Changing a minibinder against a Sphingorhabdus DOMON-like protein

The binder covers a surface of strands and loops on the target, a DOMON-like domain-containing protein from Sphingorhabdus. This surface includes an exposed strand edge, a loop bearing leucine and proline, and several acidic side chains. All structures and outcomes here are computed, with no experiment behind them.

Target sequence: MKCHPDTPTKAVDEFTVEVELQEHGRIWIRYHVVAPVDELTLGLPSAAERTDGLWKTTCFEAFVMQAGNPGYLEFNFAPSSEWAAYSFSGYREAMEELPMPIAPELGNDVSQINFALEATFELPHAFADKDLLLAITAVIEELDGTKSYWSLAHPSGAPDFHHPDCFTLRLPARAEP

Starting binder, 78 residues: MEIPDRLWVRDDDEDQRVAYAIFLIRMLIRRAARNNDPRLVRSLQAILRDYASGEIDLEELAELVREAVREIRRRRRR

Predicted complex (target, then binder):
């Protein structure tokens, strides 16, 4: 992951991600932050419910598009176990709640110097068996209120996770088992 | 209550979620002590005791901890 140059971090030493496309259009992601955890704003655990505005503090995100299609999905995962999912018809256009018949499964792996969030979620049927492009992003808030913006890639200018240049991770359609 | 140095916390496991909450508050207490803030240390310890005794629930705990974080930020604005 790359920290946006306009939003330098003081606490984060390393930020890595692992992504796996699983059966039945399920995606598994592990976000791993190496930092003094007592310098991060993680919030306390909450009910694992859909919540808007999670990006205002520490939030781990995945954007999913079908290759060649202007529409995309946005998933937000918080350390509190709160989550959100949205659909867009194009760049920041026609945002709607994405129905999630099965809520994302979230887990945290935490120590004094490590924070990791694992998320497993199922894509809508229309995205199953398609070539996918992903943007993997995060907002990391520190206890002093400093925010850093992380992505696999950043467009020029201010942080913009919805920008097409962020969708750099390709997941080819799975072959039949 | 003894909290290990590393936790795995599932979103559907109440005991793990409680252990995580206590872990995070203890981290804040250690930070306040390192920064020579004994009033904040006592405040966070009192919040933790009230939660452990059942006087406040997890939602009230979260609210009180958010206030403590706001206090940390106010001091850094000087």
């Amino acid at each position: 992951m790359k920290c946006h140059p306009d939003t330098p971090t003081k606490a984060v030493d390393e930020f890595t991600v692992e992504v796996e496309l699983q059966e039945h259009g399920r995606i598994w992601i592990r976000y791993h932050v190496v930092a003094p955890v007592d310098e991060l704003t993680l919030g306390l655990p909450s009910a694992a419910e859909r919540t808007d505005g999670l990006w205002k503090t520490t939030c781990f995100e995945a954007f999913v598009m079908q290759a060649g299609n202007p529409g995309y999905l946005e998933f937000n995962f918080a350390p509190s176990s709160e989550w959100a999912a949205y659909s867009f018809s194009g760049y920041r256009e026609a945002m709607e709640e994405l129905p999630m018949p099965i809520a994302p499964e979230l887990g945290n792996d935490v120590s004094q110097i490590n924070f990791a969030l694992e998320a497993t979620f199922e894509l809508p049927h229309a995205f199953a068996d398609k070539d996918l492009l992903l943007a993997i992003t995060a907002v990391i808030e520190e206890l002093d209120g400093t925010k850093s913006y992380w992505s696999l890639a950043h467009p020029s200018g201010a942080p913009d996770f919805h920008h097409p240049d962020c969708f750099t991770l390709r997941l080819p359609a799975r072959a039949e088992p | 209550m003894e909290i290990p140095d590393r936790l795995w916390v599932r979103d559907d496991d109440e005991d793990q979620r409680v252990a995580y909450a206590i872990f995070l508050i203890r981290m804040l207490i250690r930070r306040a002590a390192r920064n020579n803030d004994p009033r904040l240390v006592r405040s966070l310890q009192a919040i933790l005791r009230d939660y452990a005794s059942g006087e406040i629930d997890l939602e009230e705990l979260a609210e009180l901890v958010r206030e403590a974080v706001r206090e940390i930020r106010r001091r850094r604005r000087r």

1. Do L7M and R30F enhance affinity, reduce it or leave it alone? They are predicted to reduce it. Binder L7, in the strand, shares a backbone hydrogen bond with target V110 and rests against it, while binder R30, in helix 1, only grazes target Q112. The variant has no reliable modelled position, so neither change can be singled out.

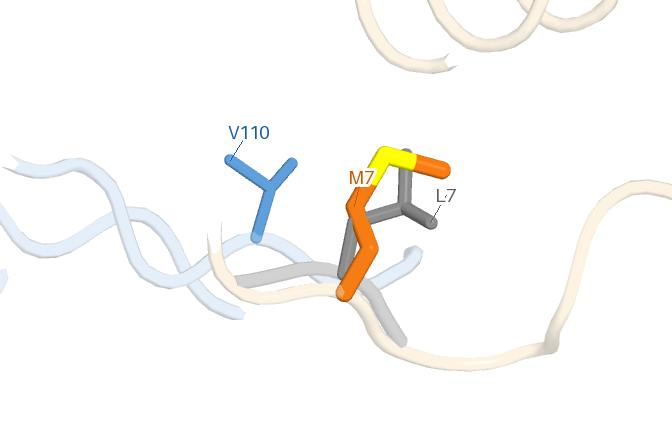
L7M beside target V110, with the old side chain gray, the new one orange and target residues blue, as in all close-ups. Dashes in these pictures mark polar contacts in a single prediction; some don't hold up in repeat predictions, and the text doesn't count them.

2. Would A21K and R34M compromise the binder's hold? Yes, severely, the prediction says. In helix 1, the small A21 sits against target P45 and R34 forms a salt bridge with target D38. The variant cannot be placed with confidence; lysine may crowd the proline, and methionine has no charge to offer the aspartate.

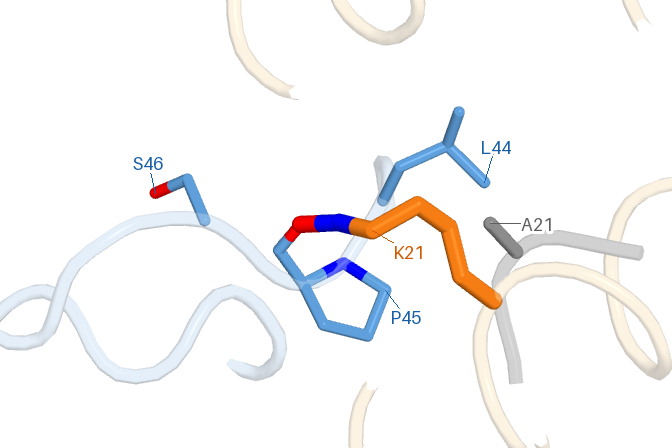
A21K with target L44, P45 and S46.

3. Is predicted binding lower or higher after R17Y and Y20W? Much lower. Both helix 1 residues originally touch target P45, with R17 hydrogen bonding to the backbone of target S46 and Y20 to target N108. The larger rings may fit poorly here, though no dependable arrangement emerges to show it.

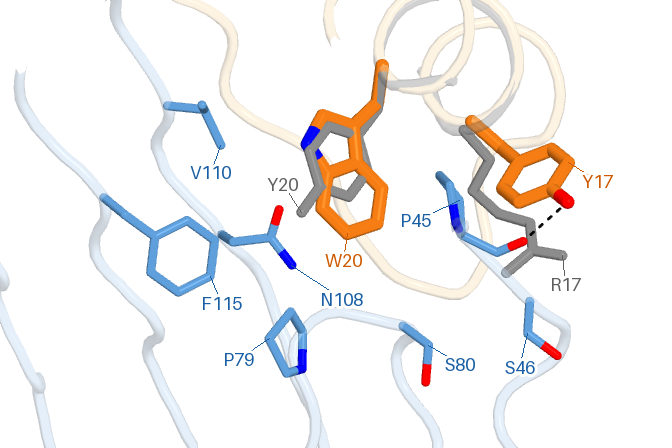
R17Y and Y20W with target P45, S46, N108 and V110.

4. What effect do F23V, R30Y and R76E have? A strongly unfavourable one on computed binding. F23, in helix 1, covers target V110 and S111, whereas binder R30 and the loop residue R76 make little steady contact. Valine may be too small to replace the ring, but the variant's placement is uncertain and the three changes cannot be separated.

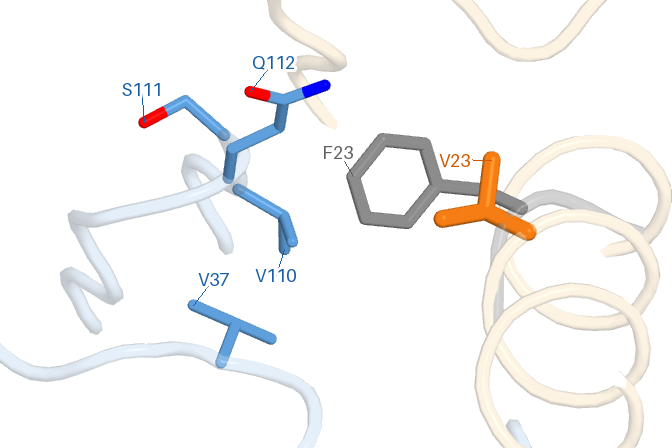
F23V with target V37, V110, S111 and Q112.

5. Do R6H and R31K improve binding? No, they are a predicted regression. In the loop before the strand, H6 still touches target D109 but lacks arginine's salt bridge to it. In helix 1, K31 keeps the salt bridge with target E39 but loses its contact with target D38, including a backbone hydrogen bond. Arginine's reach and extra hydrogen-bond donors may matter at either site.

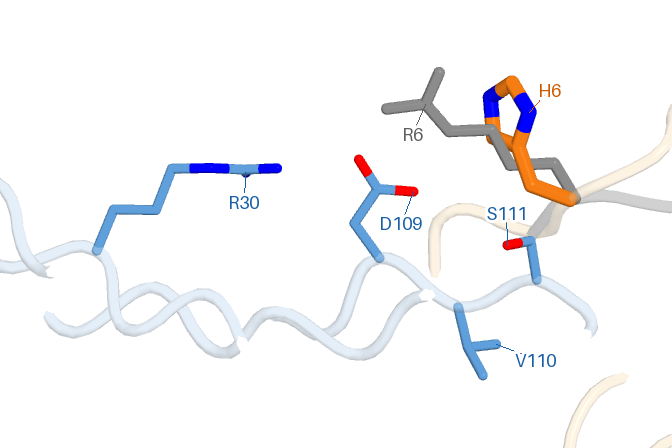
R6H with target R30, D109, V110 and S111.

6. How should L24N and R34N be classed? As sharply affinity-reducing in the model. L24, in helix 1, lies against target L44, and R34 pairs with target D38. Short, neutral asparagine may reach neither partner well, although the modelled complex is too uncertain to tell.

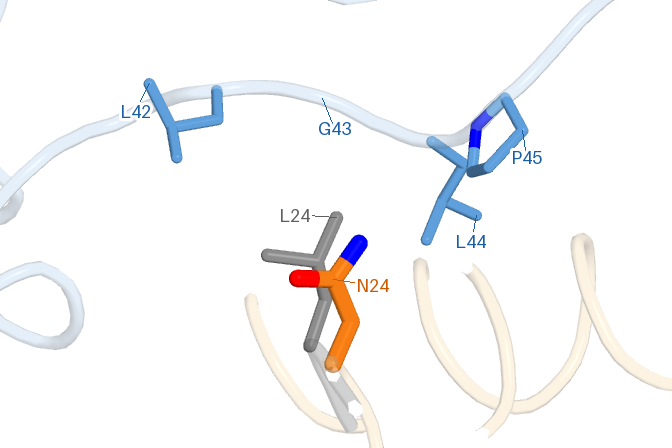
L24N with target L42, G43, L44 and P45.

7. Would L24R, L58M and V65T loosen the hold? Yes, it is expected to weaken greatly. Binder L24 and V65, the latter in helix 3, flank target L44, while L58, also in helix 3, meets target P45. No trustworthy structure results, but adding a charge and a hydroxyl around a leucine could be costly.

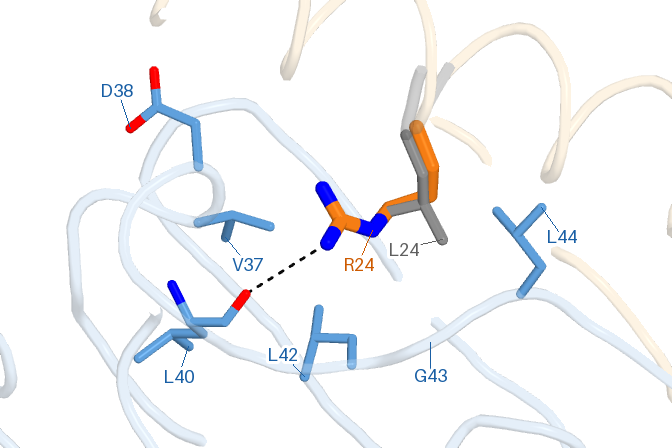
L24R with target L42, G43 and L44.

8. Does predicted binding fall or rise with L58Y and R73K? It rises, and this variant becomes the running best. Y58 keeps the contact with target P45 and adds a hydrogen bond to its backbone. Further along helix 3, K73 retains the hydrogen bond to target T41 and the salt bridge with target E141, but gives up arginine's bonds to the backbone of target E142 and L143. Some nonpolar contacts of this helix also go; the tyrosine's new bond may compensate, though neither change is tested alone.

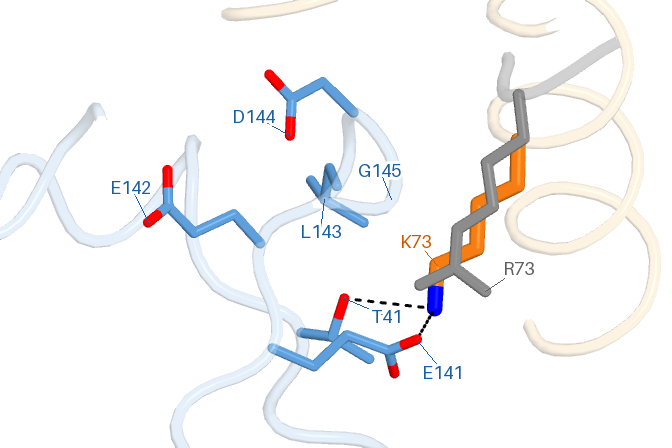
R73K with target T41, E141, E142 and L143.

9. What do M27Y, K73W and R76N do to binding? It suffers badly in the prediction. In the running best, M27 of helix 1 touches target D38 and Q112, R76 touches target D144, and K73 bonds with target T41 and E141. Tryptophan cannot form that salt bridge, which may help explain why the variant finds no convincing position.

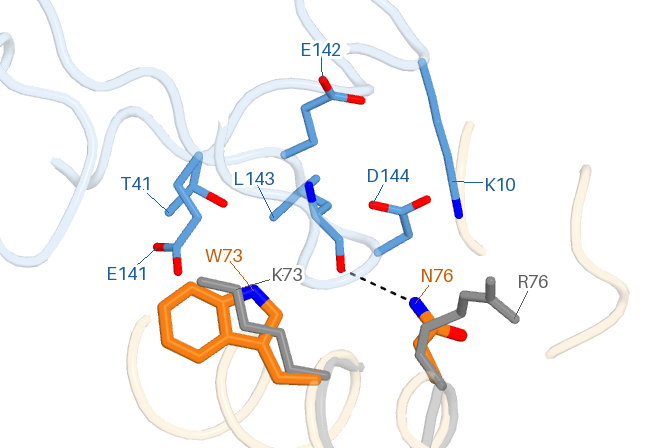
K73W and R76N with target T41, E141, L143 and D144.

10. Is the variant with R17E and M27Y an improvement? No, it is a large computed step backward. E17 still touches target P45, and Y27 adds contact with target V37 and a hydrogen bond to the backbone of target Q112. However, binder L7 loses its side-chain contact with target V110, as does binder Y58 with target P45. Glutamate may also be unwelcome on so acidic a target.

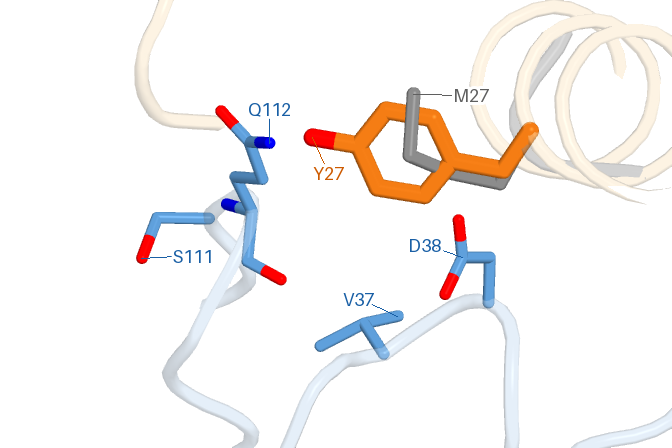
M27Y with target V37, D38, S111 and Q112.

11. Do R17S and M27H raise affinity, lower it or make no difference? They lower predicted affinity. S17 stays against target P45, H27 keeps methionine's partners, and both H27 and binder F23 now reach target V37. These contacts do not explain the decline.

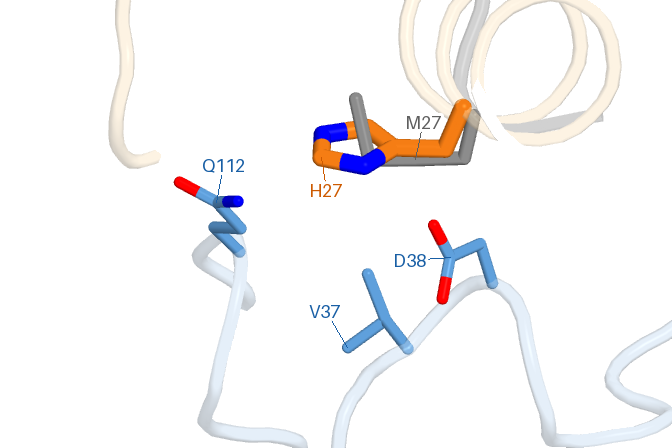
M27H with target V37, D38 and Q112.

12. Are R6I, L7V and R76L likely to weaken the hold? Yes, according to the model. I6 loses the salt bridge with target D109, and V7 keeps its backbone bond to target V110 but no longer nestles against it. L76 adds contact with target L143, which apparently cannot offset the losses around the strand.

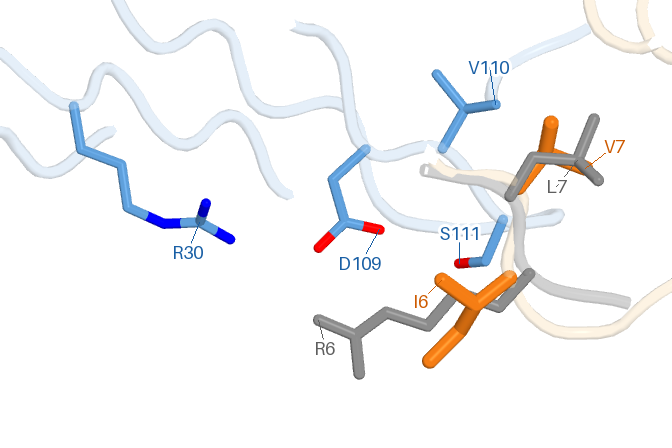
R6I and L7V with target R30, D109, V110 and S111.

13. Is binding lower or higher with L7T and V65T? It is predicted to be lower. T7, like valine, preserves the backbone bond to target V110 without the side-chain contact, suggesting that short, branched residues fall short here. T65 still meets target L44, now with a more polar surface. Binder Y20 also loses its bond to target N108, and binder Y58 its snug fit against target P45.

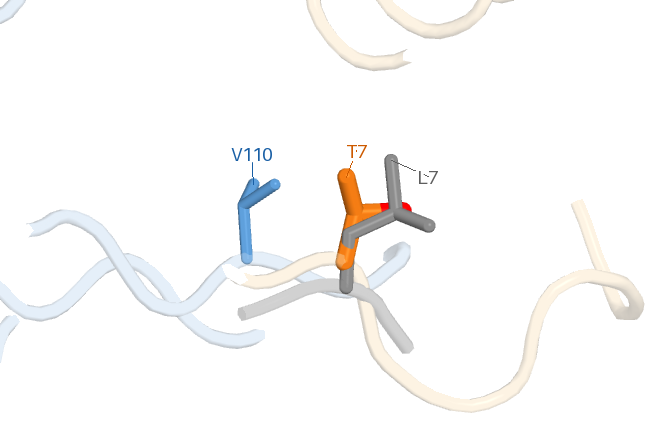
L7T beside target V110.

14. How do R17Q, L24Q and R77N affect binding? Favourably, by prediction, and they are carried forward into the running best. Where R17 now only touches target P45, Q17 also hydrogen bonds to target S81 and the backbone of target S46. Q24 keeps leucine's contact with target L44 and adds a bond to the backbone of target G43; glutamine seems to have the length to do both. The loop residue N77 merely brushes target D144 and G145, while binder Y20 swaps its bond with target N108 for one to the backbone of target P79.

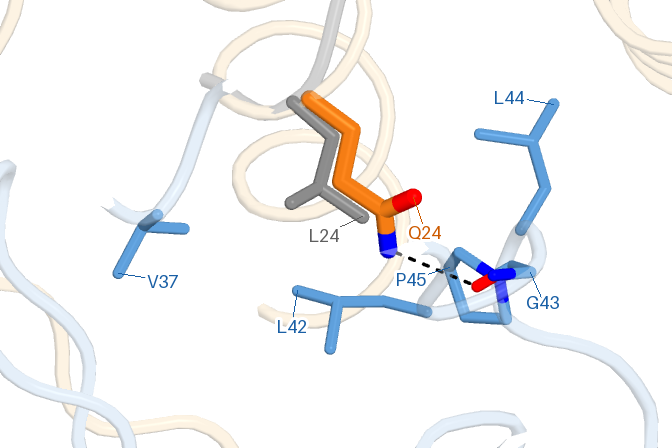
L24Q with target L42, G43, L44 and P45.

15. Do K73S and R76Q make a better binder? No, computed binding declines. Q76 remains beside target D144, but S73 loses both the hydrogen bond to target T41 and the salt bridge with target E141. Serine is probably too short, and it carries no charge.

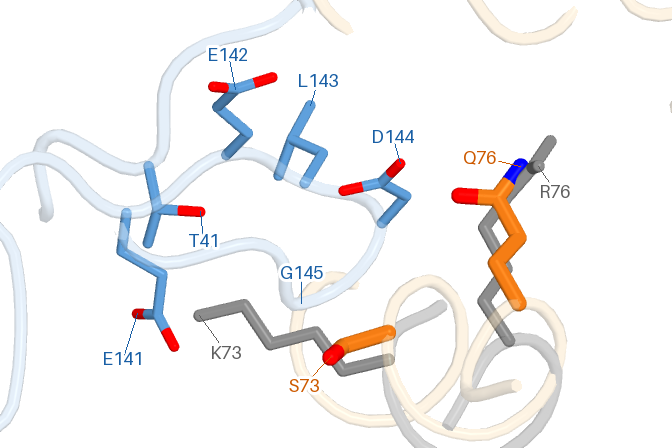
K73S and R76Q with target T41, E141, L143 and D144.

16. Which way do D11A and Y20F move affinity? Upward in the prediction, so both join the running best. A11, in the loop after the strand, keeps the backbone pairing with target L106 while losing a second hydrogen bond there and contact with target A48. F20 gives up the bond to target P79 but adds target L42 to its contacts with target P45, N108 and V110. A plain ring may suit this largely nonpolar pocket, and shedding an acid may also help.

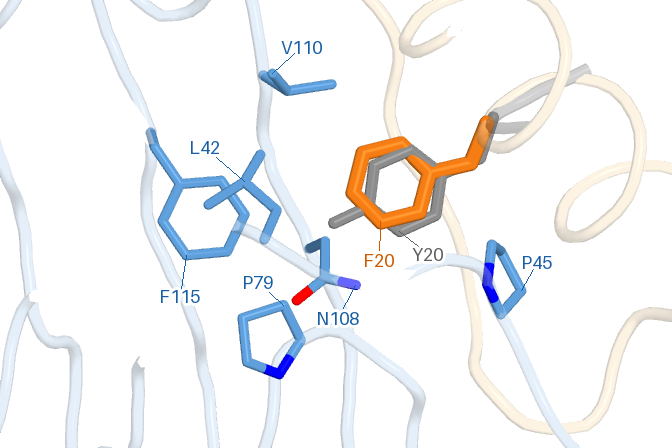
Y20F with target L42, P45, P79, N108 and V110.

The overall best design carries D11A, R17Q, Y20F, L24Q, L58Y, R73K and R77N. It is predicted to bind far better than the start, with a confidently modelled interface.

Final sequence: MEIPDRLWVRADDEDQQVAFAIFQIRMLIRRAARNNDPRLVRSLQAILRDYASGEIDYEELAELVREAVREIKRRRNR

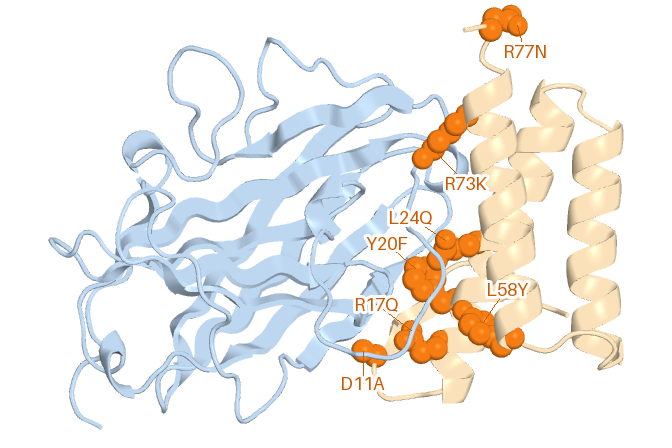
The final complex, with the target pale blue, the binder pale orange and the side chains that differ from the start as orange spheres.

What does this target want from a binder? Since every trial combines changes, preferences at single positions are inferences. The predictions favor backbone pairing of binder positions 7, 9 and 11 with target V110, N108 and L106, with leucine at 7 and the rings of F20 and F23 gathered around target V110. Along the target loop from G43 to S46, they favor a small A21, a nonpolar V65, and side chains that both touch the loop and hydrogen bond to its backbone: Q17, Q24 and Y58.

The target's acids call for long, positive partners: binder R6 for target D109, binder R31 and R34 for target E39 and D38, and binder K73 for target E141. The predictions discourage removing these charges, shortening positions 7 or 23, putting a ring at 27, or placing bulky or newly charged residues against target L44 and P45.